Q: A loop histidine, flanked by an arginine and a glycine, marks this site on a C_GCAxxG_C_C family protein from Bacillota. How does a 64-residue minibinder meet it?

Target: MTRMEETEALRARTDVHYNCCQSVLVPFADLCGLDKETAFKLGANFGSGMRHGSTCGAVTGALMVLGLAGKGADEATALMRRFREKNQVLDCANLLRLAKERGEERKCHCDRMVYEAVELLEELLGGE

Starting binder: GYWERIRERFPLPAIMIRDFVEDNGIDFDELWEEAERRVEAESGSATLEEVVEYLMDYIMRNYF

The predicted pose of the binder on its target:
């Protein structure tokens, strides 16, 4: 199962809720040296922009993966820049407002943020 | 009112709360007053920050 396939499966679950951070982090747990339960706990408080509408959980989850994979400021900056180029901002609150202005359904928007973050991670981790 | 203070001190939560009440046709004043009552009952006080934190948690459970 690819990391994207696992991410998609987590987002489709109705029995256990995976927030945006968990949905990015858990599929990469093995690469991070974490079991999935530990990754789930680590990401638990980063949903909804750290419960404050701040930095998107998909972005924070991706930054956690980069750090644990031994990547530094260059990769982190590249991830955030590329995310912002596509989405204009990094914070959960403004991302949701922009999605609402485009008429995009909220769940669809949040899933897209997760999938875009996973794509960026795969490029930065594997496309060296 | 409440709204101006929330926007000034908690600008990002303010965006999310506004979107939530608009999307669901909720009266903000009624939502705020109910949140104040619940926070007061749980902790003995209902500061601006405590009520905003309660609403963010409520939105997370019911909107995400």
């Amino acid at each position: 199962m690819t990391r994207m396939e696992e991410t998609e499966a987590l987002r489709a679950r109705t029995d256990v809720h995976y927030n945006c951070c968990q949905s990015v982090l858990v599929p990469f747990a093995d690469l991070c040296g974490l079991d999935k339960e530990t990754a789930f706990k680590l990401g638990a408080n980063f949903g909804s922009g750290m419960r404050h509408g701040s930095t998107c959980g998909a972005v924070t989850g991706a930054l956690m993966v980069l750090g644990l994979a031994g990547k530094g400021a260059d990769e982190a900056t590249a991830l955030m820049r590329r995310f912002r180029e596509k989405n204009q901002v990094l914070d959960c609150a403004n991302l949701l407002r922009l999605a609402k202005e485009r008429g995009e359904e909220r769940k669809c928007h949040c899933d897209r943020m997760v999938y875009e973050a996973v794509e960026l991670l795969e490029e930065l981790l594997g496309g060296e | 009112g409440y709204w101006e203070r929330i926007r000034e001190r908690f600008p990002l939560p303010a965006i999310m709360i506004r979107d939530f009440v608009e999307d669901n046709g909720i009266d903000f004043d009624e939502l705020w007053e109910e949140a104040e009552r619940r926070v007061e009952a749980e902790s003995g006080s209902a500061t601006l920050e405590e009520v905003v934190e309660y609403l963010m948690d409520y939105i997370m459970r019911n909107y995400f």

A: Mainly through its second and fourth helices, which face the target's His52 loop and a helical stretch from Cys92 to Lys100. Every structure here, and every gain, loss or tie, is computed rather than measured. Each mutant is built on the incumbent, the best design so far, and compared with it.

Q: Should Pro13Arg in the binder be considered a downgrade?

A: Yes, a predicted downgrade, so the starting design stays. Pro13, in helix 2, rests against the target's His52, whereas the arginine mutant has no reliable placement. A long, charged chain may suit that spot less than a compact ring.

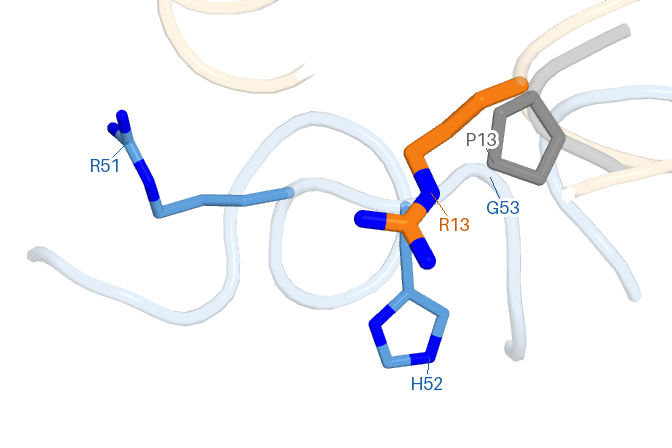
Pro13Arg, with the old side chain gray, the new one orange, and target residues Arg51, His52 and Gly53 blue. Throughout, dashed lines are the polar contacts of just the one model drawn; the discussion ignores those that don't recur across predictions.

Q: Is it correct that Leu12Asn/Phe20Ile outperforms the incumbent?

A: Correct, as modelled, and both helix 2 changes are kept. Leu12 lies against the target's Gly53, Ser54 and Ala93. Asn12 gives up Ser54 but adds hydrogen bonds to the target's Asp91 and Gly53 backbone, plausible partners for an amide. Ile20 reaches the target's Arg106, where Phe20 has no lasting contact, although the binder's Tyr63 stops packing there. Neither change can be credited alone.

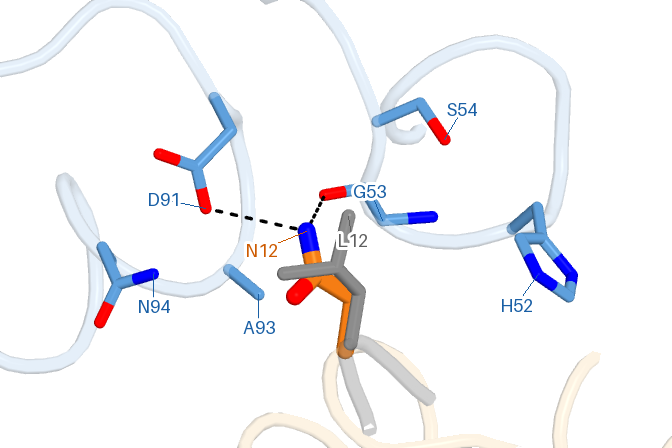
Leu12Asn beside target residues Gly53, Ser54, Asp91 and Ala93.

Q: My colleague thinks Met56Trp binds more poorly. Is that true?

A: Yes, far more poorly by prediction, and it is dropped. Met56, in helix 4, leans on the target's His52; with tryptophan, no convincing complex emerges. The rigid indole is probably too bulky for a space that flexible methionine fits.

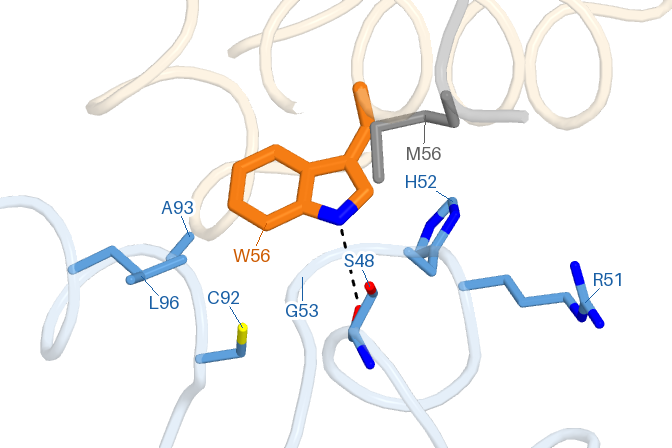
Met56Trp near target residues Ser48, Arg51 and His52.

Q: Suppose Met16Ala is introduced. What happens to binding?

A: It is expected to weaken sharply, so methionine stays. From helix 2, Met16 touches the target's Cys92, Ala93 and Leu96. The alanine mutant cannot be placed with confidence, perhaps because a methyl group leaves that nonpolar patch uncovered.

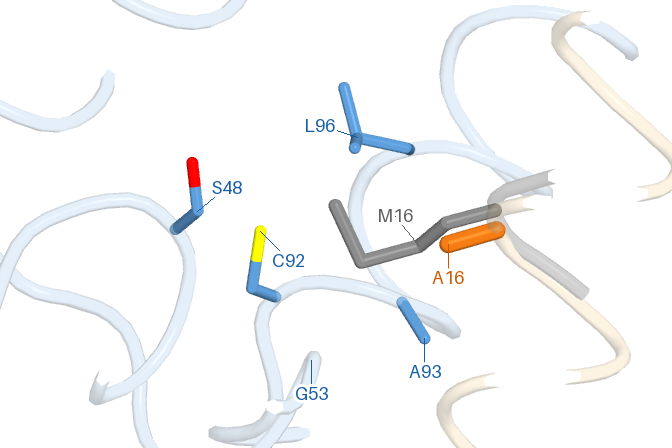
Met16Ala facing target residues Cys92, Ala93 and Leu96.

Q: What happens to binding with Asp19Thr/Met60Ile?

A: Predicted binding goes up, and this becomes the incumbent. In helix 2, Thr19 trades aspartate's salt bridge with the target's Lys100 for packing against Leu96 and Lys100. In helix 4, Ile60 meets the target's Ser48 and Arg51 as methionine does. The binder's Met16 gains Gly53, while its Glu22 and Asp23 lose salt bridges to Lys100 and Arg106 respectively, and its Phe64 leaves Leu96. Packing may matter more here than exposed charge pairs, but the two changes are not separated.

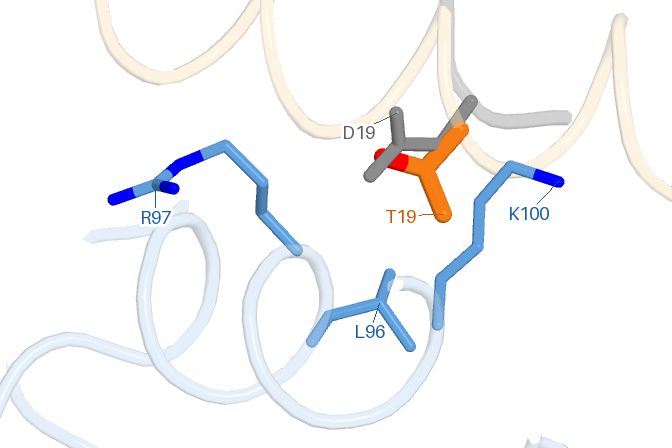
Asp19Thr with target residues Leu96, Arg97 and Lys100.

Q: Does Met16Phe outperform the incumbent?

A: Yes, it is predicted to, and it is carried forward. Met16 at this stage touches the target's Gly53, Cys92 and Ala93; Phe16 spans Ser48, Cys92, Ala93 and Leu96. The flat ring seems to fill this largely nonpolar surface better. The binder's Ile15, Ile20 and Phe64 also pick up Asn94, Arg106 and Leu96 respectively, though its Asp23 loses a salt bridge to Lys100.

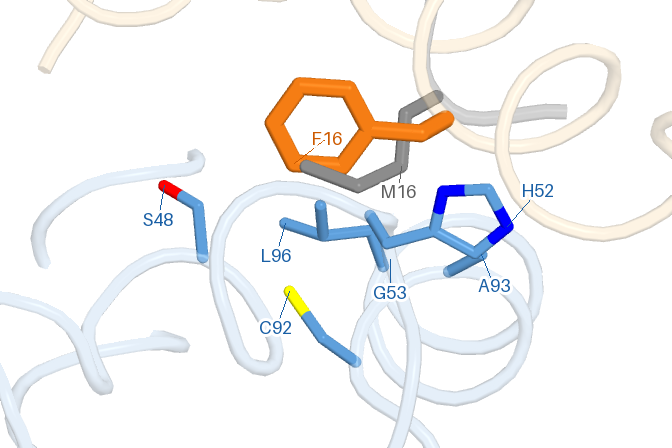
Met16Phe among target residues Ser48, Cys92, Ala93 and Leu96.

Q: Is Ile20Val/Asp57Asn a downgrade?

A: Yes, a computed downgrade, and neither change is kept. The shorter Val20 loses isoleucine's hold on the target's Arg106. In helix 4, Asn57 offers the target's Arg51 a hydrogen bond in place of a salt bridge. Lost reach, lost charge or both could be responsible.

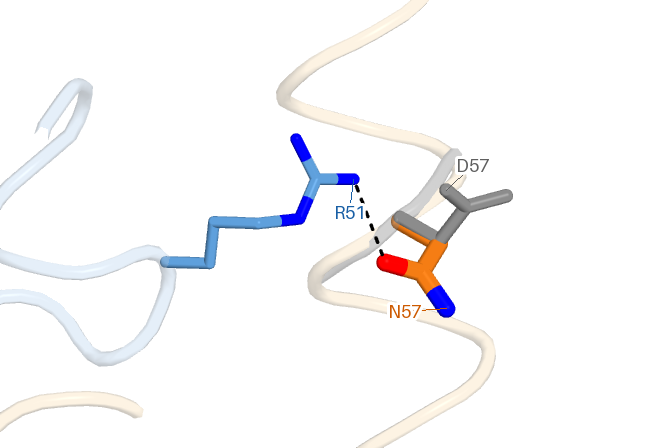
Asp57Asn opposite the target's Arg51.

Q: Is it correct to say that Pro13Ala/Phe64Met beats the incumbent?

A: Incorrect; it is predicted to underperform and is set aside. Ala13 only grazes the target's His52, which proline sits against. At the binder's tail, Met64 keeps phenylalanine's contact with the target's Arg106 but not Leu96, and the binder's Ile20 slips off Arg106. Thinner packing is a plausible cause.

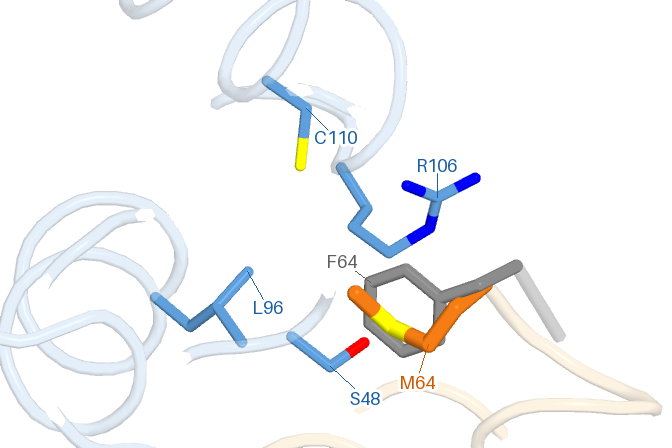
Phe64Met near target residues Leu96, Arg106 and Cys110.

Q: My colleague expects weaker binding from Phe16Arg/Glu22Asp. Do you agree?

A: Yes, modelled binding is much weaker, and the incumbent stands. The mutant has no dependable bound arrangement. Glu22, in helix 2, hardly reaches the target's Lys100, so the likelier cause is putting a charge on the nonpolar patch that Phe16 covers.

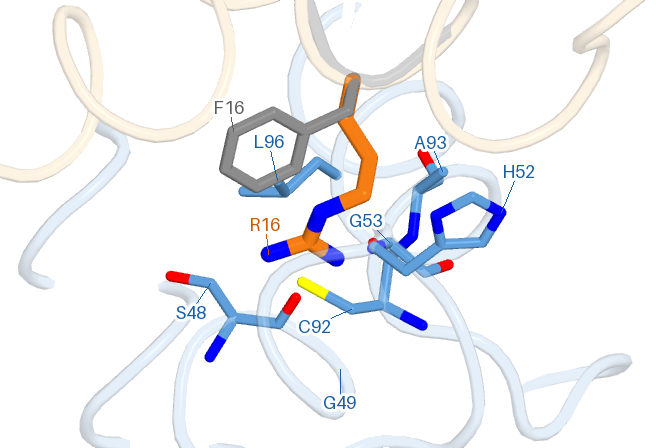
Phe16Arg laid onto the earlier design's pose, with target residues Ser48, Cys92, Ala93 and Leu96.

Q: Suppose the binder carries Tyr63Phe. What follows?

A: Little change is predicted, and tyrosine stays. Either residue, at the end of helix 4, makes a backbone hydrogen bond with the target's Arg106, so the hydroxyl appears dispensable.

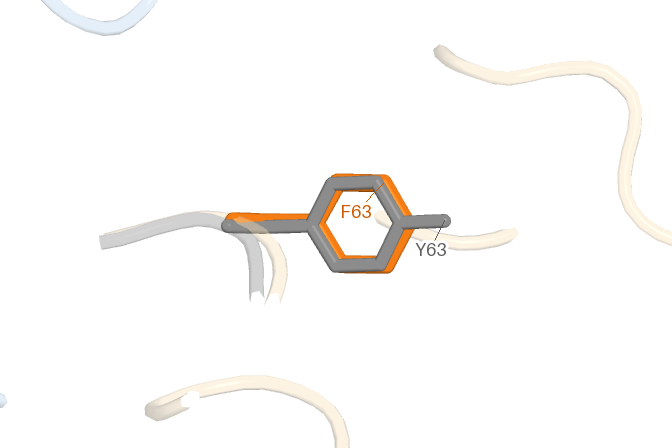
Tyr63Phe, with no target residue close enough to be drawn.

Q: What does Phe10Met/Phe16His do to binding?

A: It falls steeply in the predictions, and the pair is discarded. Phe10, in a binder loop, only brushes the target's His52, while Phe16 is central to the interface. The mutant's placement is uncertain, but polar histidine may be a poor substitute against the target's Ala93 and Leu96.

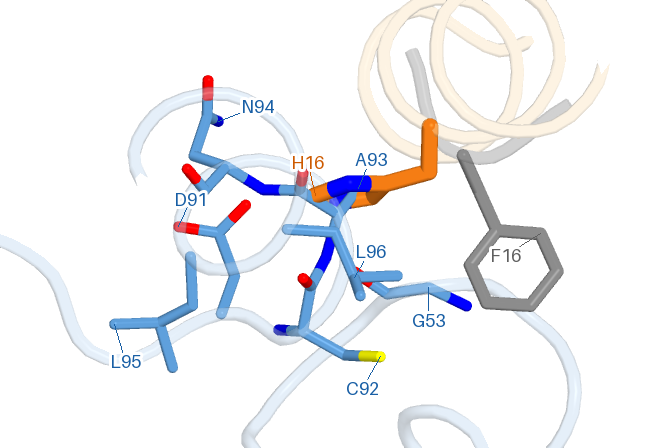
Phe16His overlaid on the earlier design's pose, near target residues Cys92, Ala93 and Leu96.

Q: Does Phe64Met alone outperform the incumbent?

A: No, they are predicted to perform alike, and Phe64 remains. Methionine again holds the target's Arg106 and loses Leu96, apparently at little cost. This suggests that the earlier Pro13Ala/Phe64Met setback comes from losing proline, alone or in combination.

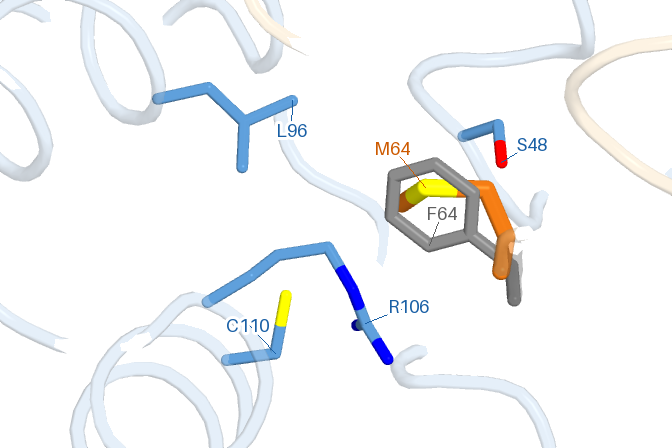
Phe64Met with target residues Ser48, Leu96, Arg106 and Cys110.

Q: Should Phe16His/Ile20Leu count as a downgrade?

A: Yes, a large one by prediction, so it is not adopted. The incumbent's Phe16 covers the patch around the target's Ala93, and its Ile20 meets Arg106; the mutant finds no trustworthy fit. Histidine's polarity is again suspect, though leucine's different branching may contribute.

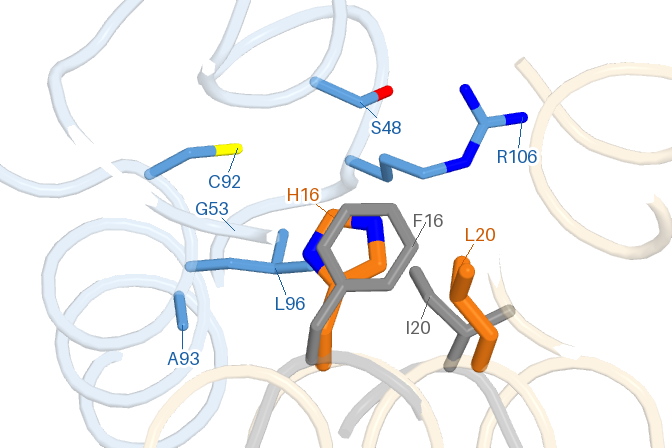
Phe16His/Ile20Leu facing target residues Cys92, Ala93, Leu96 and Arg106.

Q: Would it be correct to rank Glu53Leu above the incumbent?

A: No; its computed binding is far worse, and glutamate stays. The binder's Glu53, in helix 4, has no persistent contact with the target, yet the leucine mutant cannot be positioned reliably. The contacts do not explain this.

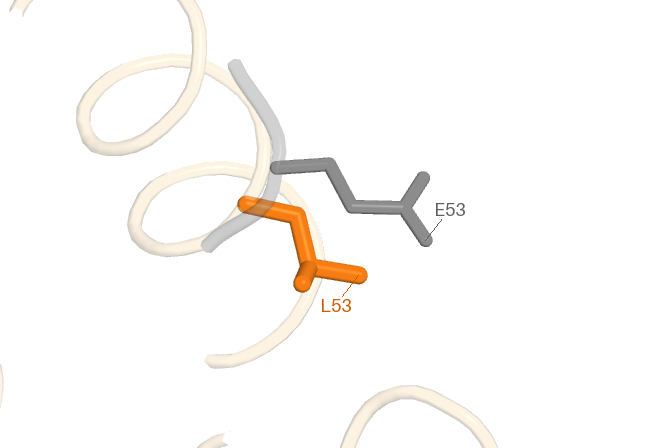
Glu53Leu, with no target residue near enough to appear.

Q: Is my colleague right that Phe10Met/Ile15Met binds less well?

A: Yes, far less well as modelled, and both changes are dropped. Met10 skims the target's His52 just as phenylalanine does. In helix 2, Met15 retains the target's Ala93 and Arg97 but loses Asn94. The binder's Asn12 also leaves Ala93, while its Phe16 gains Gly53. Branched isoleucine may seat the helix better, though such modest shifts hardly account for so large a drop.

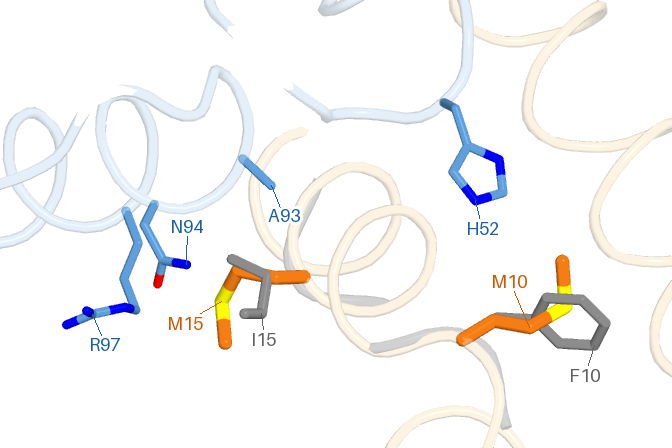
Ile15Met and Phe10Met with target residues His52, Ala93, Asn94 and Arg97.

Q: Suppose Phe16Trp/Met56Tyr is introduced. How does binding respond?

A: It is expected to weaken greatly, leaving the incumbent in place. Phe16 lies on the patch around the target's Cys92 and Met56 on its His52, but no credible complex forms with the larger rings. Crowding at either position is a reasonable guess.

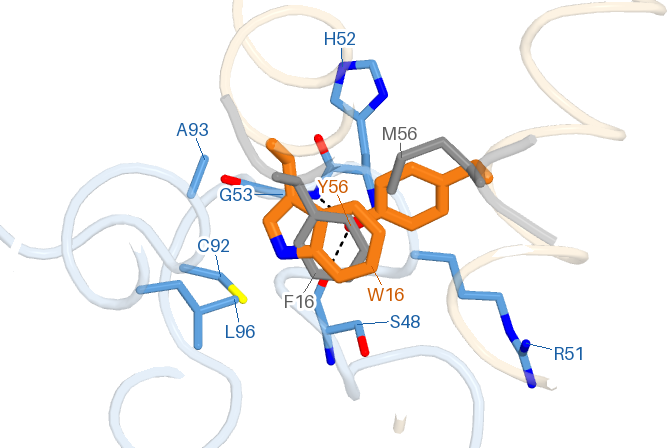
Phe16Trp/Met56Tyr around target residues Ser48, His52, Cys92 and Leu96.

Q: What happens to binding with Glu22Ser/Phe64Gln?

A: Predicted binding goes down, so neither is retained. Ser22, like glutamate, scarcely meets the target's Lys100. Gln64 abandons the target's Leu96 and Arg106 to touch and hydrogen-bond with its His17. The binder's Asp23 regains a salt bridge to Lys100, and its Asn12 loses Ala93. The new polar contacts seemingly fail to repay the lost packing.

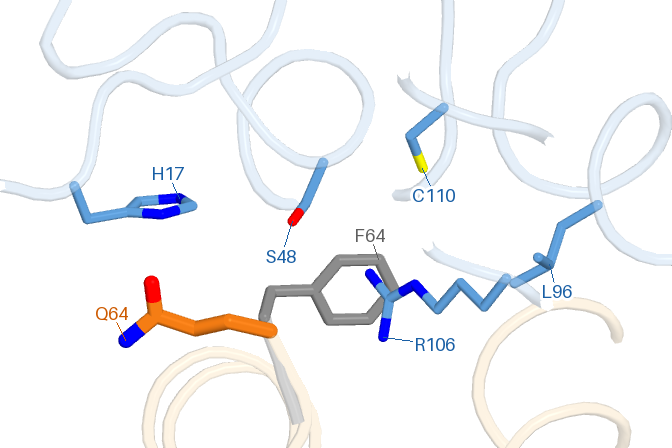
Phe64Gln among target residues His17, Leu96 and Arg106.

Q: Does Phe16Leu/Tyr63Phe outperform the incumbent?

A: No, it is predicted to fall far short and is rejected. Leu16 keeps only the target's Ala93, losing Ser48, Cys92 and Leu96. The binder's Ile20 shifts from Arg106 to Leu96, which its Phe64 no longer touches. Phe63 preserves the backbone hydrogen bond and is about neutral alone, so the smaller leucine probably causes the loss.

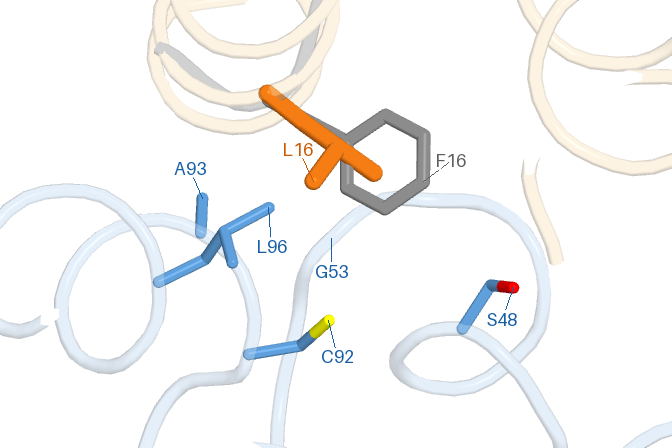
Phe16Leu against target residues Ser48, Cys92, Ala93 and Leu96.

Q: Which design is best overall?

A: The one carrying Leu12Asn/Met16Phe/Asp19Thr/Phe20Ile/Met60Ile. It is predicted to bind far better than the starting design, with a confidently modelled interface.

Final binder: GYWERIRERFPNPAIFIRTIVEDNGIDFDELWEEAERRVEAESGSATLEEVVEYLMDYIIRNYF

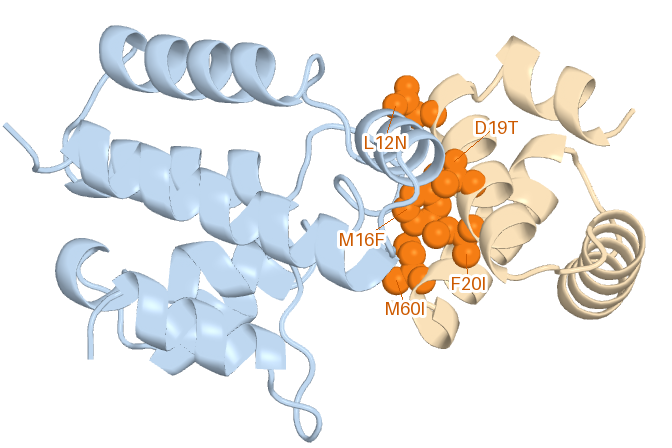
The final complex, with the target pale blue, the binder pale orange, and side chains that differ from the start as orange spheres.

Q: What does this target want from a binder?

A: Above all, the predictions favor phenylalanine at binder position 16, against the target's Ser48, Cys92, Ala93 and Leu96. Methionine serves less well, and every mutant with alanine, leucine, histidine, arginine or tryptophan there fares far worse, though most carry a second change.

Around that ring, they favor an amide at 12 for the target's Gly53 and Asp91, and branched side chains at 15, 19, 20 and 60, all inferred from paired changes. The target's His52 is best served by the binder's compact Pro13 and flexible Met56, and its Arg51 apparently by a negative charge at 57. Position 63 tolerates phenylalanine, and 64 methionine.

They argue against arginine or alanine at 13, large aromatics at 56, probably a polar residue at 64, and leucine in place of the binder's Glu53, even though that glutamate makes no stable contact with the target.